# Swapping side chains in a minibinder against an NADH dehydrogenase-like protein

The target was a metazoan NADH dehydrogenase-like protein.

Target sequence: MAGALKKTTGLTGLAVAKQPHYVLGVLYNKILRAIRIMPEHARYRQATESLITEKLALVEKEKDIAKLEEKLGFQVEESILQAENELILARKFLQWKPWEPLQTPAPPDQWRWPM

Starting binder sequence: SRHERLREKFRAIFEEFKDRARELGDRNVYFIIVAAQLRADLPFSLIGNRIKAGESSAKINKMLSRIERDHNKVFEEIERELREAEEAAAQ

The predicted pose of the binder on its target:
Amino acid sequence: MAGALKKTTGLTGLAVAKQPHYVLGVLYNKILRAIRIMPEHARYRQATESLITEKLALVEKEKDIAKLEEKLGFQVEESILQAENELILARKFLQWKPWEPLQTPAPPDQWRWPM
Amino acid sequence: SRHERLREKFRAIFEEFKDRARELGDRNVYFIIVAAQLRADLPFSLIGNRIKAGESSAKINKMLSRIERDHNKVFEEIERELREAEEAAAQ
Repeated sequence: MAGALKKTTGLTGLAVAKQPHYVLGVLYNKILRAIRIMPEHARYRQATESLITEKLALVEKEKDIAKLEEKLGFQVEESILQAENELILARKFLQWKPWEPLQTPAPPDQWRWPM
Repeated sequence: SRHERLREKFRAIFEEFKDRARELGDRNVYFIIVAAQLRADLPFSLIGNRIKAGESSAKINKMLSRIERDHNKVFEEIERELREAEEAAAQ
């Protein structure tokens, strides 16, 4: 039972997650909360809500880490990195608000994404 | 390698789509393309890490095929939207 956690991910710099279901659940819910602040017509919200809702359902359904990894297509530790990246992106979208019309005069970097 | 070729193919597609969205002045579509590009870029980096770690070619190819399949639908939808908007603007 203690052996349910793998000893290593086999990937440099990527430590084994101790509570992957909990961490993924928290991250996916944070992403959903962030995008649900956006208007319903925001295209980023529409696309991302569908994607994250599916991933959250997988985390809730698949208790076996190996089966969850198979369905996600990555190790859970890699999926955590992807979820963290998506949360950062969602928060930047809330800041930039691409669904809103630009004010006049246009900002000098209206097409630049601060990456 | 297939990894490098697919990553470059995606980069070229995303750059073309961004140029077209800018020409239309459609910020909402432009930033959906940016998000799709960033969402794709991390998995390519993670697959690169697996290649360095000696992951089998069969597993790497399976992962690359999944990324390609998942994104083909997104590319078709974005291209359709861009094409329709471009046709409307030309009238």

Every verdict on binding here comes from a prediction, with structures and outcomes alike computed rather than measured.

## Trial 1: Y to L at position 30, A to Q at position 35, R to V at position 50

With these swaps in place, the target was predicted to be engaged far worse than by the template, the best design so far and initially the starting binder. All three sites lay on the binder's second helix. Y30 had lain against target W111 and hydrogen-bonded to its backbone, A35 had nestled against target Y44, L89 and F93, and R50 had formed a salt bridge with target E78. Leucine lacks the hydroxyl, glutamine adds polar bulk and valine has no charge. The variant could not be reliably placed, and no swap could be singled out.

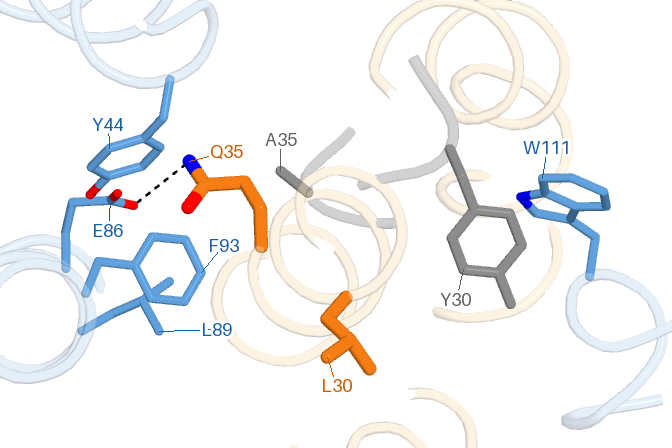
Binder swaps A to Q at position 35 and Y to L at position 30 near target Y44, E86, L89, F93 and W111, with old side chains gray, new ones orange and target residues blue. These views use one predicted model apiece and draw its polar contacts as dashes; the text counts only contacts that most of the models share.

## Trial 2: F to N at position 31, R to K at position 39, E to D at position 81

With these swaps, predicted binding weakened sharply, and the binder's placement became uncertain. Binder F31 had sat among target F93, P98 and W113. Binder R39 had hydrogen-bonded to target T48, touched L51 and paired with E86, while E81, on the binder's third helix, had paired with target R43. Losing the aromatic ring may have mattered, but so may the subtler swaps, since lysine and aspartate keep the original charges with less reach.

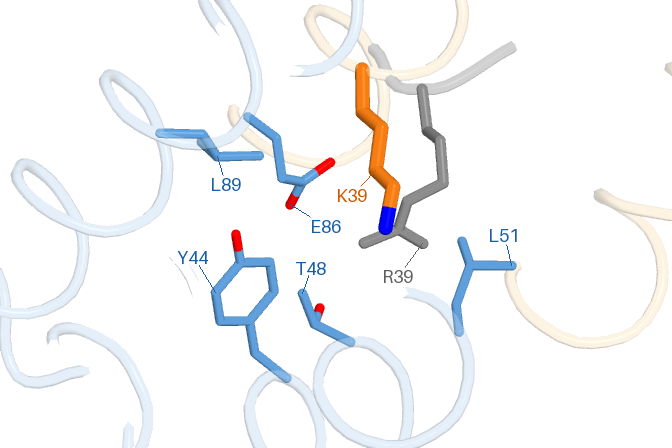
Binder R to K at position 39, with target Y44, T48, L51, E86 and L89.

## Trial 3: G to Q at position 25, A to E at position 36, D to N at position 41

The predicted binding call for this trio was a gain. In the loop before the binder's second helix, G25 had grazed target W111, and Q25 brushed L102 as well. Binder positions 36 and 41 made no lasting contact before or after, while binder F31 picked up target R112. These small changes did not reveal which swap helped. All three were carried into the template.

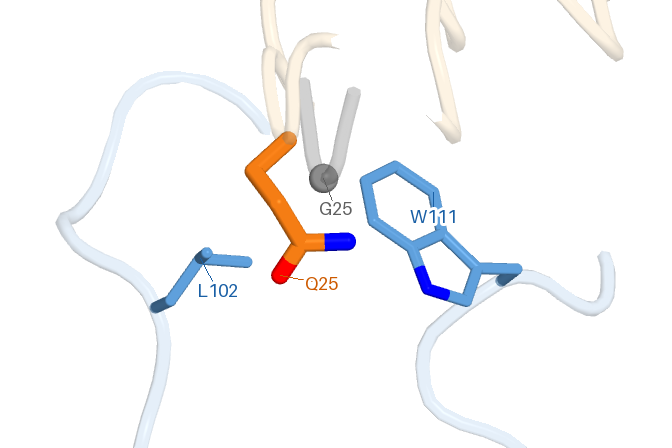
Binder G to Q at position 25, with target L102 and W111.

## Trial 4: R to H at position 50

This swap weakened predicted binding severely, leaving no dependable model of the complex. Binder R50 had supplied the salt bridge to target E78. Histidine is shorter and mostly uncharged at neutral pH, so this template may have relied on that pairing.

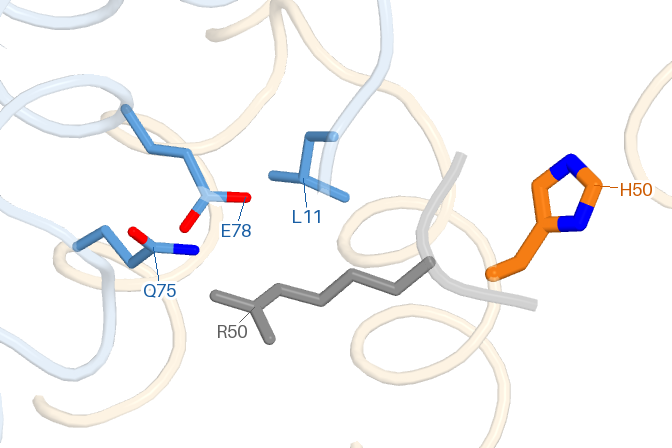
Binder R to H at position 50, laid onto the earlier design's pose, with target L11, Q75 and E78.

## Trial 5: I to V at position 47

Given this swap, the variant was expected to fall far short of the template in binding the target. I47, on the binder's second helix, had only skimmed target F74, and V47 had no lasting contact. The binder shifted, its N28 losing target W99 and its F31 losing target W111 and R112. The faint original contact did not explain so large an effect from one methyl group.

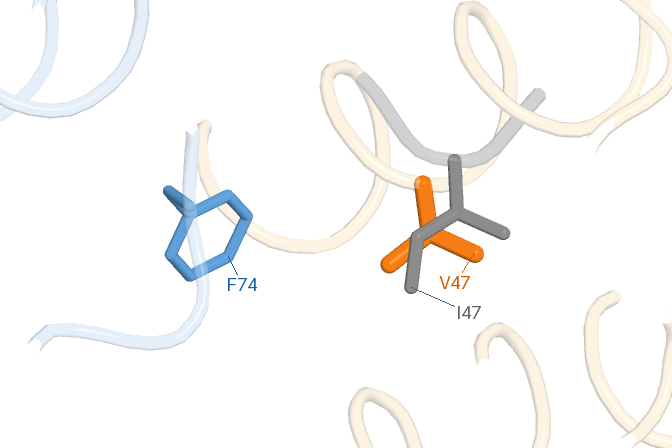
Binder I to V at position 47, with target F74.

## Trial 6: A to I at position 21, R to V at position 22, V to Y at position 34

With these swaps in place, modelled engagement of the target was far worse than the template's. On the binder's first helix, A21 had grazed target W111 and R22 had rested against it. Binder V34 had touched target W113. Isoleucine and valine branch close to the backbone and suit helices less well than the residues they replaced, which may have contributed. Without a trustworthy pose, the cause stayed open.

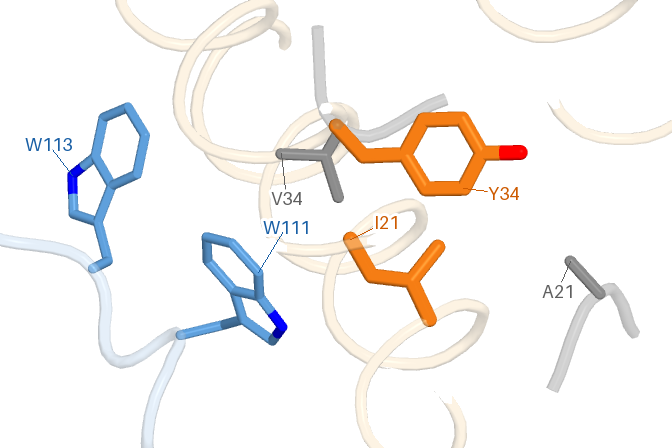
Binder V to Y at position 34 and A to I at position 21, with target W111 and W113.

## Trial 7: I to L at position 32

With this swap, predicted binding improved greatly. On the binder's second helix, I32 had touched target R43 and Y44, whereas L32 kept only R43. Nearby, binder R27 gained a hydrogen bond to the backbone of target E100. The altered side-chain shape may have let this end of the helix settle better against the target's loop, even though the residue itself touched less. L32 joined the template.

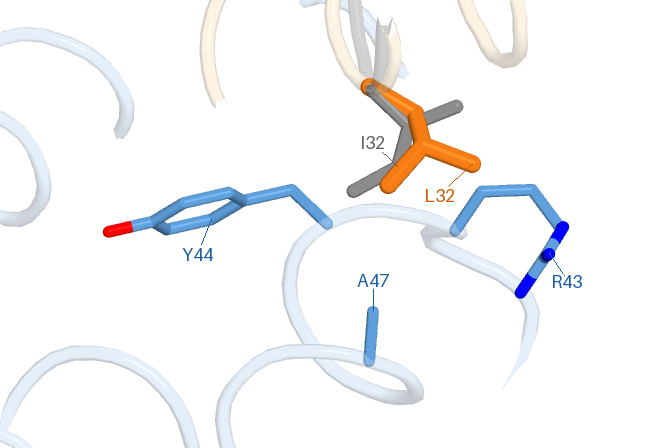
Binder I to L at position 32, with target R43, Y44 and A47.

## Trial 8: F to Y at position 31, R to H at position 39, L to N at position 42

The computed binding call for these swaps was a large loss, with no convincing placement of the binder. Its F31 had been surrounded by target F93, W96, P98, W111 and R112, where a hydroxyl might fit poorly. Histidine at binder position 39 was unlikely to reproduce arginine's links to target T48 and E86. Binder L42 had lain against target L81, Q82 and N85, and asparagine offered less nonpolar surface. Any of these could have contributed.

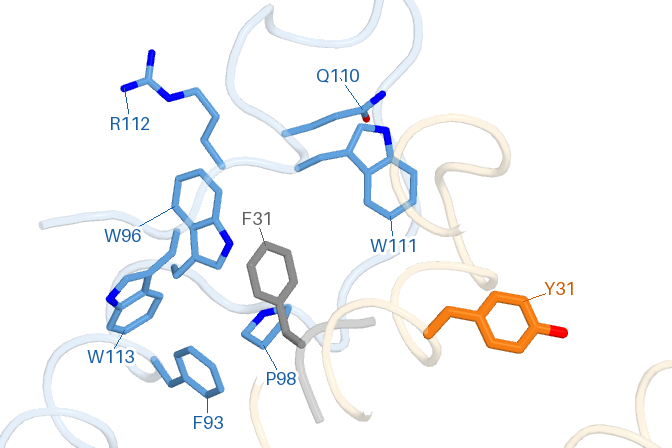
Binder F to Y at position 31, laid onto the earlier design's pose, with target F93, W96, P98, Q110, W111, R112 and W113.

## Trial 9: R to I at position 27

The predicted effect of this swap was to weaken binding greatly. R27, at the start of the binder's second helix, had hydrogen-bonded to the backbone of target K97 and E100 while lying along P98, L102 and W111. I27, which has no side-chain hydrogen-bond donor, kept only W111. Binder Q25 also lost target L102, N28 lost its backbone bond to target P98, and F31 lost target W111. Arginine appeared to fasten this whole loop.

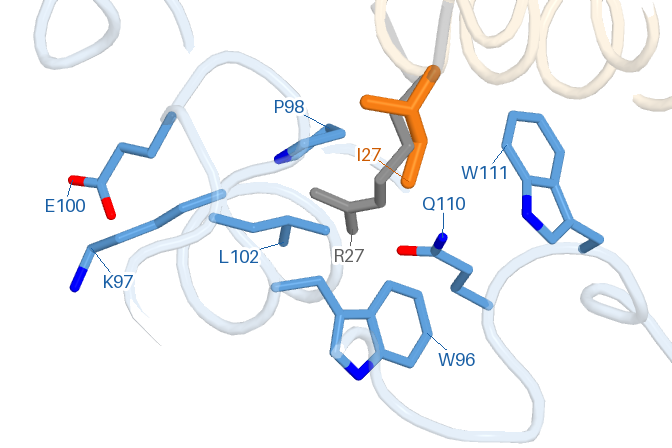
Binder R to I at position 27, with target W96, K97, P98, E100, L102, Q110 and W111.

## Trial 10: F to H at position 31

Given this swap, the variant was expected to fall short of the template in binding. Binder H31 still met target F93, W96 and P98 but no longer reached W111 or R112, and binder Q25 lost target L102. The smaller, more polar ring probably filled this largely hydrophobic pocket less well than phenylalanine.

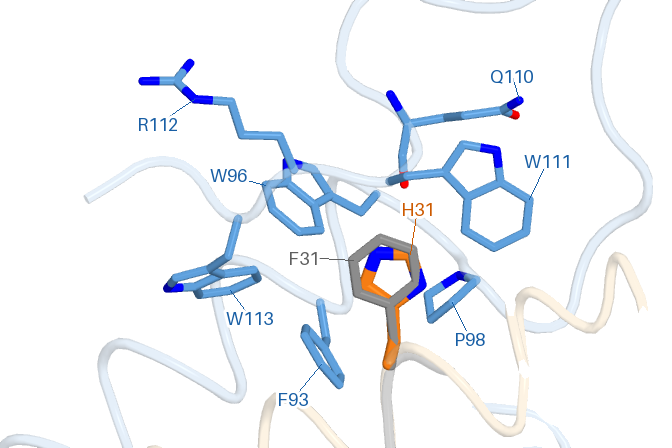
Binder F to H at position 31, with target F93, W96, P98, Q110, W111, R112 and W113.

## Trial 11: R to Y at position 27

With this swap in place, the target was predicted to be held far less well than by the template. Binder Y27 merely brushed target P98 and made neither of arginine's backbone hydrogen bonds. Binder Q25 lost target L102 and A35 lost target F93, though binder R50 gained target L11. Together with the isoleucine result, this suggested that the site needed arginine's flexible reach and multiple donors more than bulk.

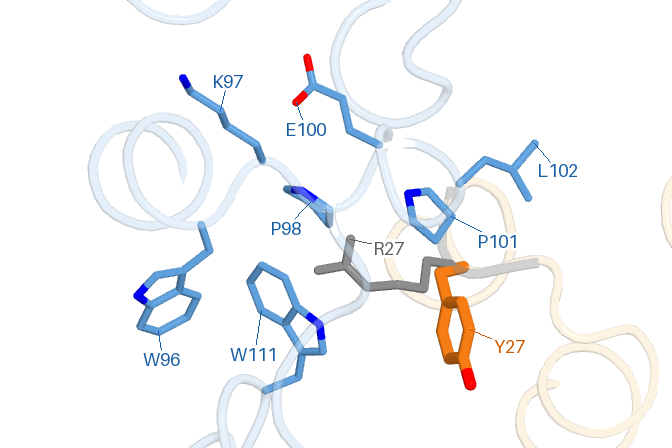
Binder R to Y at position 27, with target W96, K97, P98, E100, P101, L102 and W111.

## Trial 12: P to A at position 43

With this swap, modelled binding improved. Binder P43 had pressed against target F74, whereas A43 only lightly touched F74 and Q82. The benefit may have arisen within the binder: proline interrupts a helix's backbone hydrogen bonds, and alanine could have made the second helix more regular. A43 was carried into the template.

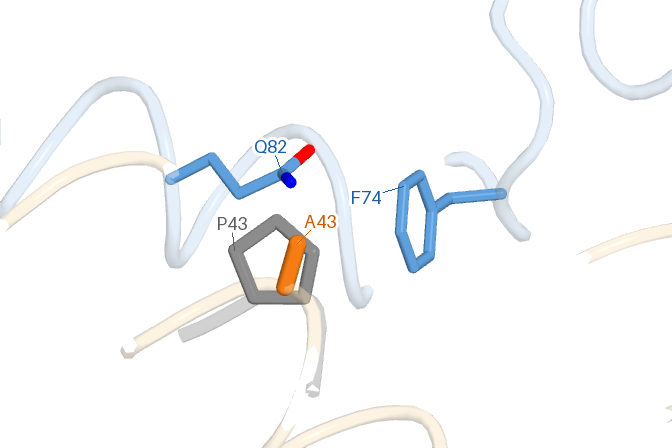
Binder P to A at position 43, with target F74 and Q82.

## Trial 13: Q to E at position 25, L to P at position 32, R to H at position 50

The predicted binding call for this set was essentially no change, so the template stayed. Binder E25 gave up target L102 and grazed W111, P32 touched target Y44 as well as R43, and F31 lost target W111. Binder H50 replaced the salt bridge to target E78 with a hydrogen bond and also touched L11. Histidine had fared badly here earlier, so its effect evidently depended on the surrounding sequence. The contacts did not explain why proline was tolerated within the helix.

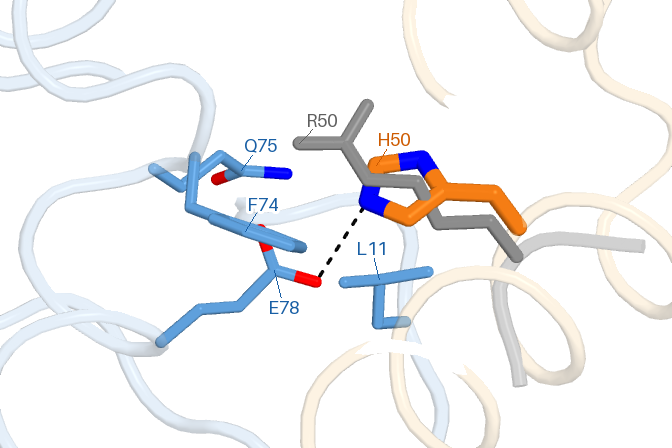
Binder R to H at position 50, with target L11, F74, Q75 and E78.

## Trial 14: V to W at position 34

This swap left predicted binding about as it was and was not kept. Binder V34 had only skimmed target W113, and W34 lay firmly against it. However, binder R27 lost its hydrogen bond to target K97, and binder N28 its backbone bond to target P98. The added aromatic contact may have been offset by a looser hold on the loop.

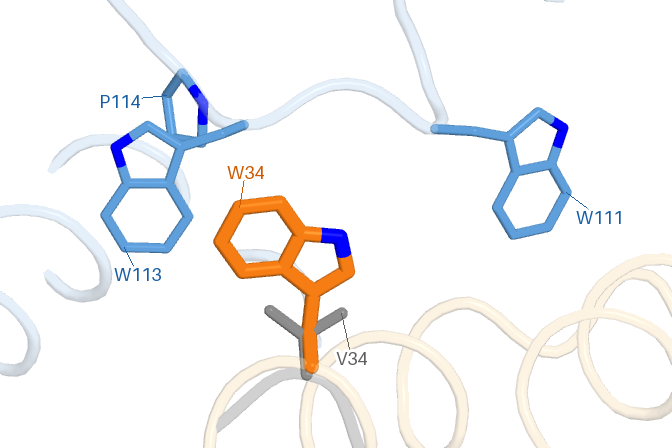
Binder V to W at position 34, with target W111, W113 and P114.

## Trial 15: R to E at position 22, K to A at position 52, E to A at position 87

Given these swaps, the variant was expected to roughly equal the template in binding, and the template was retained. Binder E22 lost the contact that R22 had made with target W111. Positions 52 and 87, on the binder's second and third helices, had no lasting target contact either way. The contact at position 22 therefore looked dispensable.

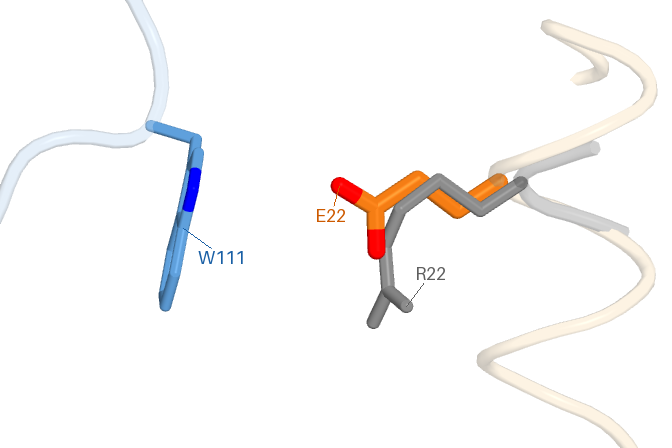
Binder R to E at position 22, with target W111.

## Trial 16: N to E at position 28, A to W at position 35, R to V at position 66

With these swaps in place, predicted engagement of the target was far worse than the template's. Binder N28 had hydrogen-bonded to the backbone of target H41, R43 and P98, and E28 kept only the bond to R43. Binder W35 reached beyond target Y44 to L89, K92, F93 and W113, yet binder F31, L32 and R39 lost target W111, R43 and L51, respectively. On the binder's third helix, V66 lost arginine's contacts with target E70, K71 and G73. Tryptophan may have wedged the partners apart, but its effect was not isolated.

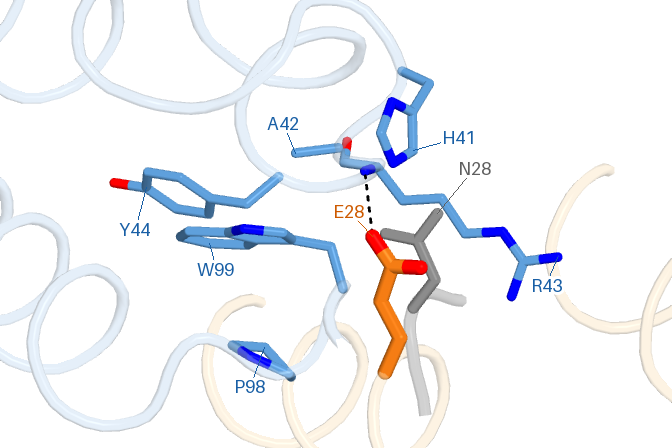
Binder N to E at position 28, with target H41, A42, R43, Y44, P98 and W99.

## Trial 17: R to T at position 66

With this swap, predicted binding held steady, and the template stood. Binder R66 had hydrogen-bonded to the backbone of target E70 and K71 and touched G73, while the shorter T66 made no lasting contact. These bonds apparently added little, which pointed toward positions 28 or 35 as the source of the previous trial's loss.

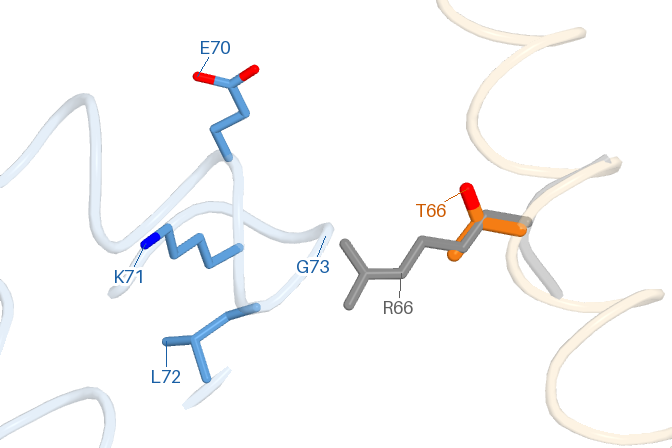
Binder R to T at position 66, with target E70, K71, L72 and G73.

## Trial 18: R to A at position 22, I to A at position 47, E to R at position 81

The computed binding call for these swaps was no real change, and none was adopted. Binder A22 still touched target W111, A47 lost the faint contact with target F74, and N28 lost its backbone bond to target P98. Binder R81 stayed against target R43, turning a salt bridge into a meeting of like charges. That bridge thus seemed inessential, and the tolerance of A47 argued against side-chain size alone explaining the earlier valine result.

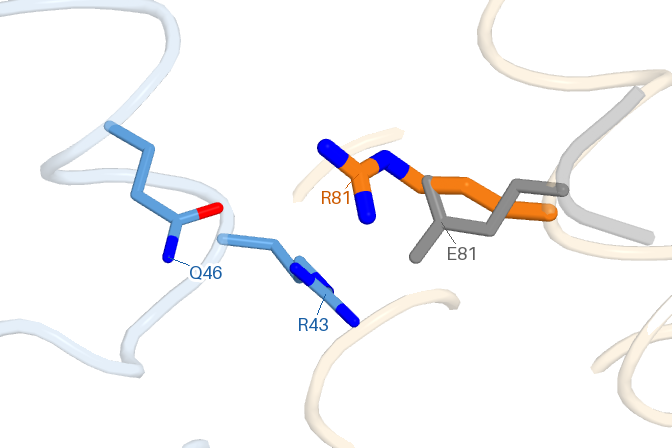
Binder E to R at position 81, with target R43 and Q46.

## Trial 19: L to Q at position 42

The predicted effect of this swap was to leave binding much as it was, so the template remained. Like L42, binder Q42 lay against target Q82 and N85, and it added hydrogen bonds to N85 and the backbone of L81. Binder R27 lost its bond to target K97. This partly polar patch seemed to accept either side chain, perhaps because the new bonds only replaced ones to water.

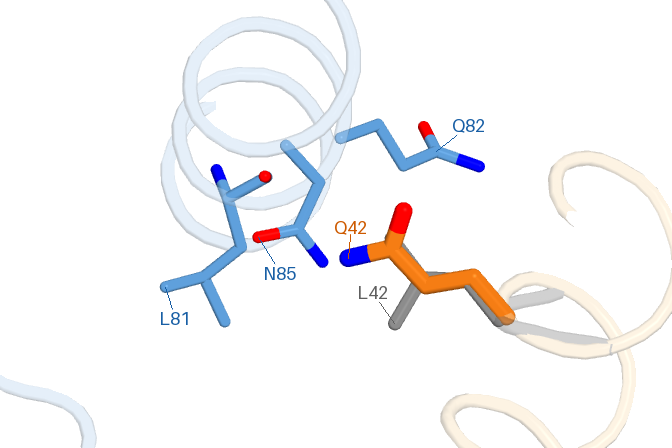
Binder L to Q at position 42, with target L81, Q82 and N85.

## The resulting design

The best design came from trial 12. It carried G to Q at position 25, I to L at position 32, A to E at position 36, D to N at position 41 and P to A at position 43. Its interface was modelled with confidence, and it was predicted to bind far better than the starting binder.

Final binder sequence: SRHERLREKFRAIFEEFKDRARELQDRNVYFLIVAEQLRANLAFSLIGNRIKAGESSAKINKMLSRIERDHNKVFEEIERELREAEEAAAQ

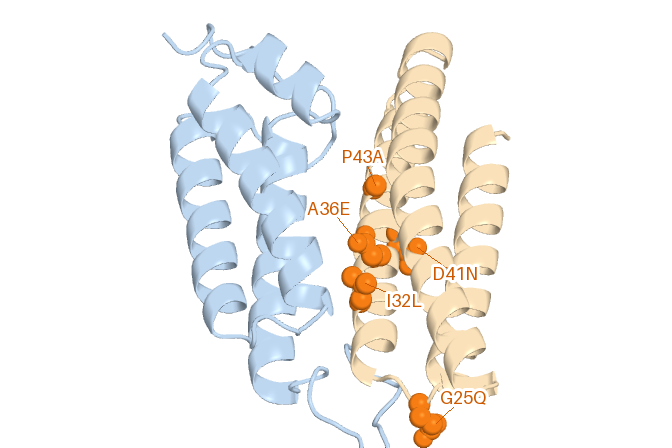
The whole final complex, with the target pale blue, the binder pale orange and side chains that differ from the start as orange spheres.

## What this target wants from a binder

The predictions favored an interface carried by the binder's second helix. The clearest needs were arginine at position 27, bonding to the backbone of target K97 and E100, and phenylalanine at position 31, among target F93, W96, P98 and W111. Leucine was preferred to isoleucine at binder position 32, and alanine to proline at 43.

Binder N28, a small residue at 35 against target Y44, and R39 facing target T48 and E86 looked worth keeping, although they were changed only in groups. Arginine at binder position 50, opposite target E78, was the safer choice, since histidine was tolerated in only one of two settings. Binder positions 22, 34, 42, 66 and 81 each accepted a quite different side chain without a predicted gain.

The predictions argued against isoleucine or tyrosine at binder position 27, histidine at 31 and, in the one template tested, valine at 47. They also cautioned against adding contacts elsewhere at the expense of the hold on the target's loop from K97 to W111.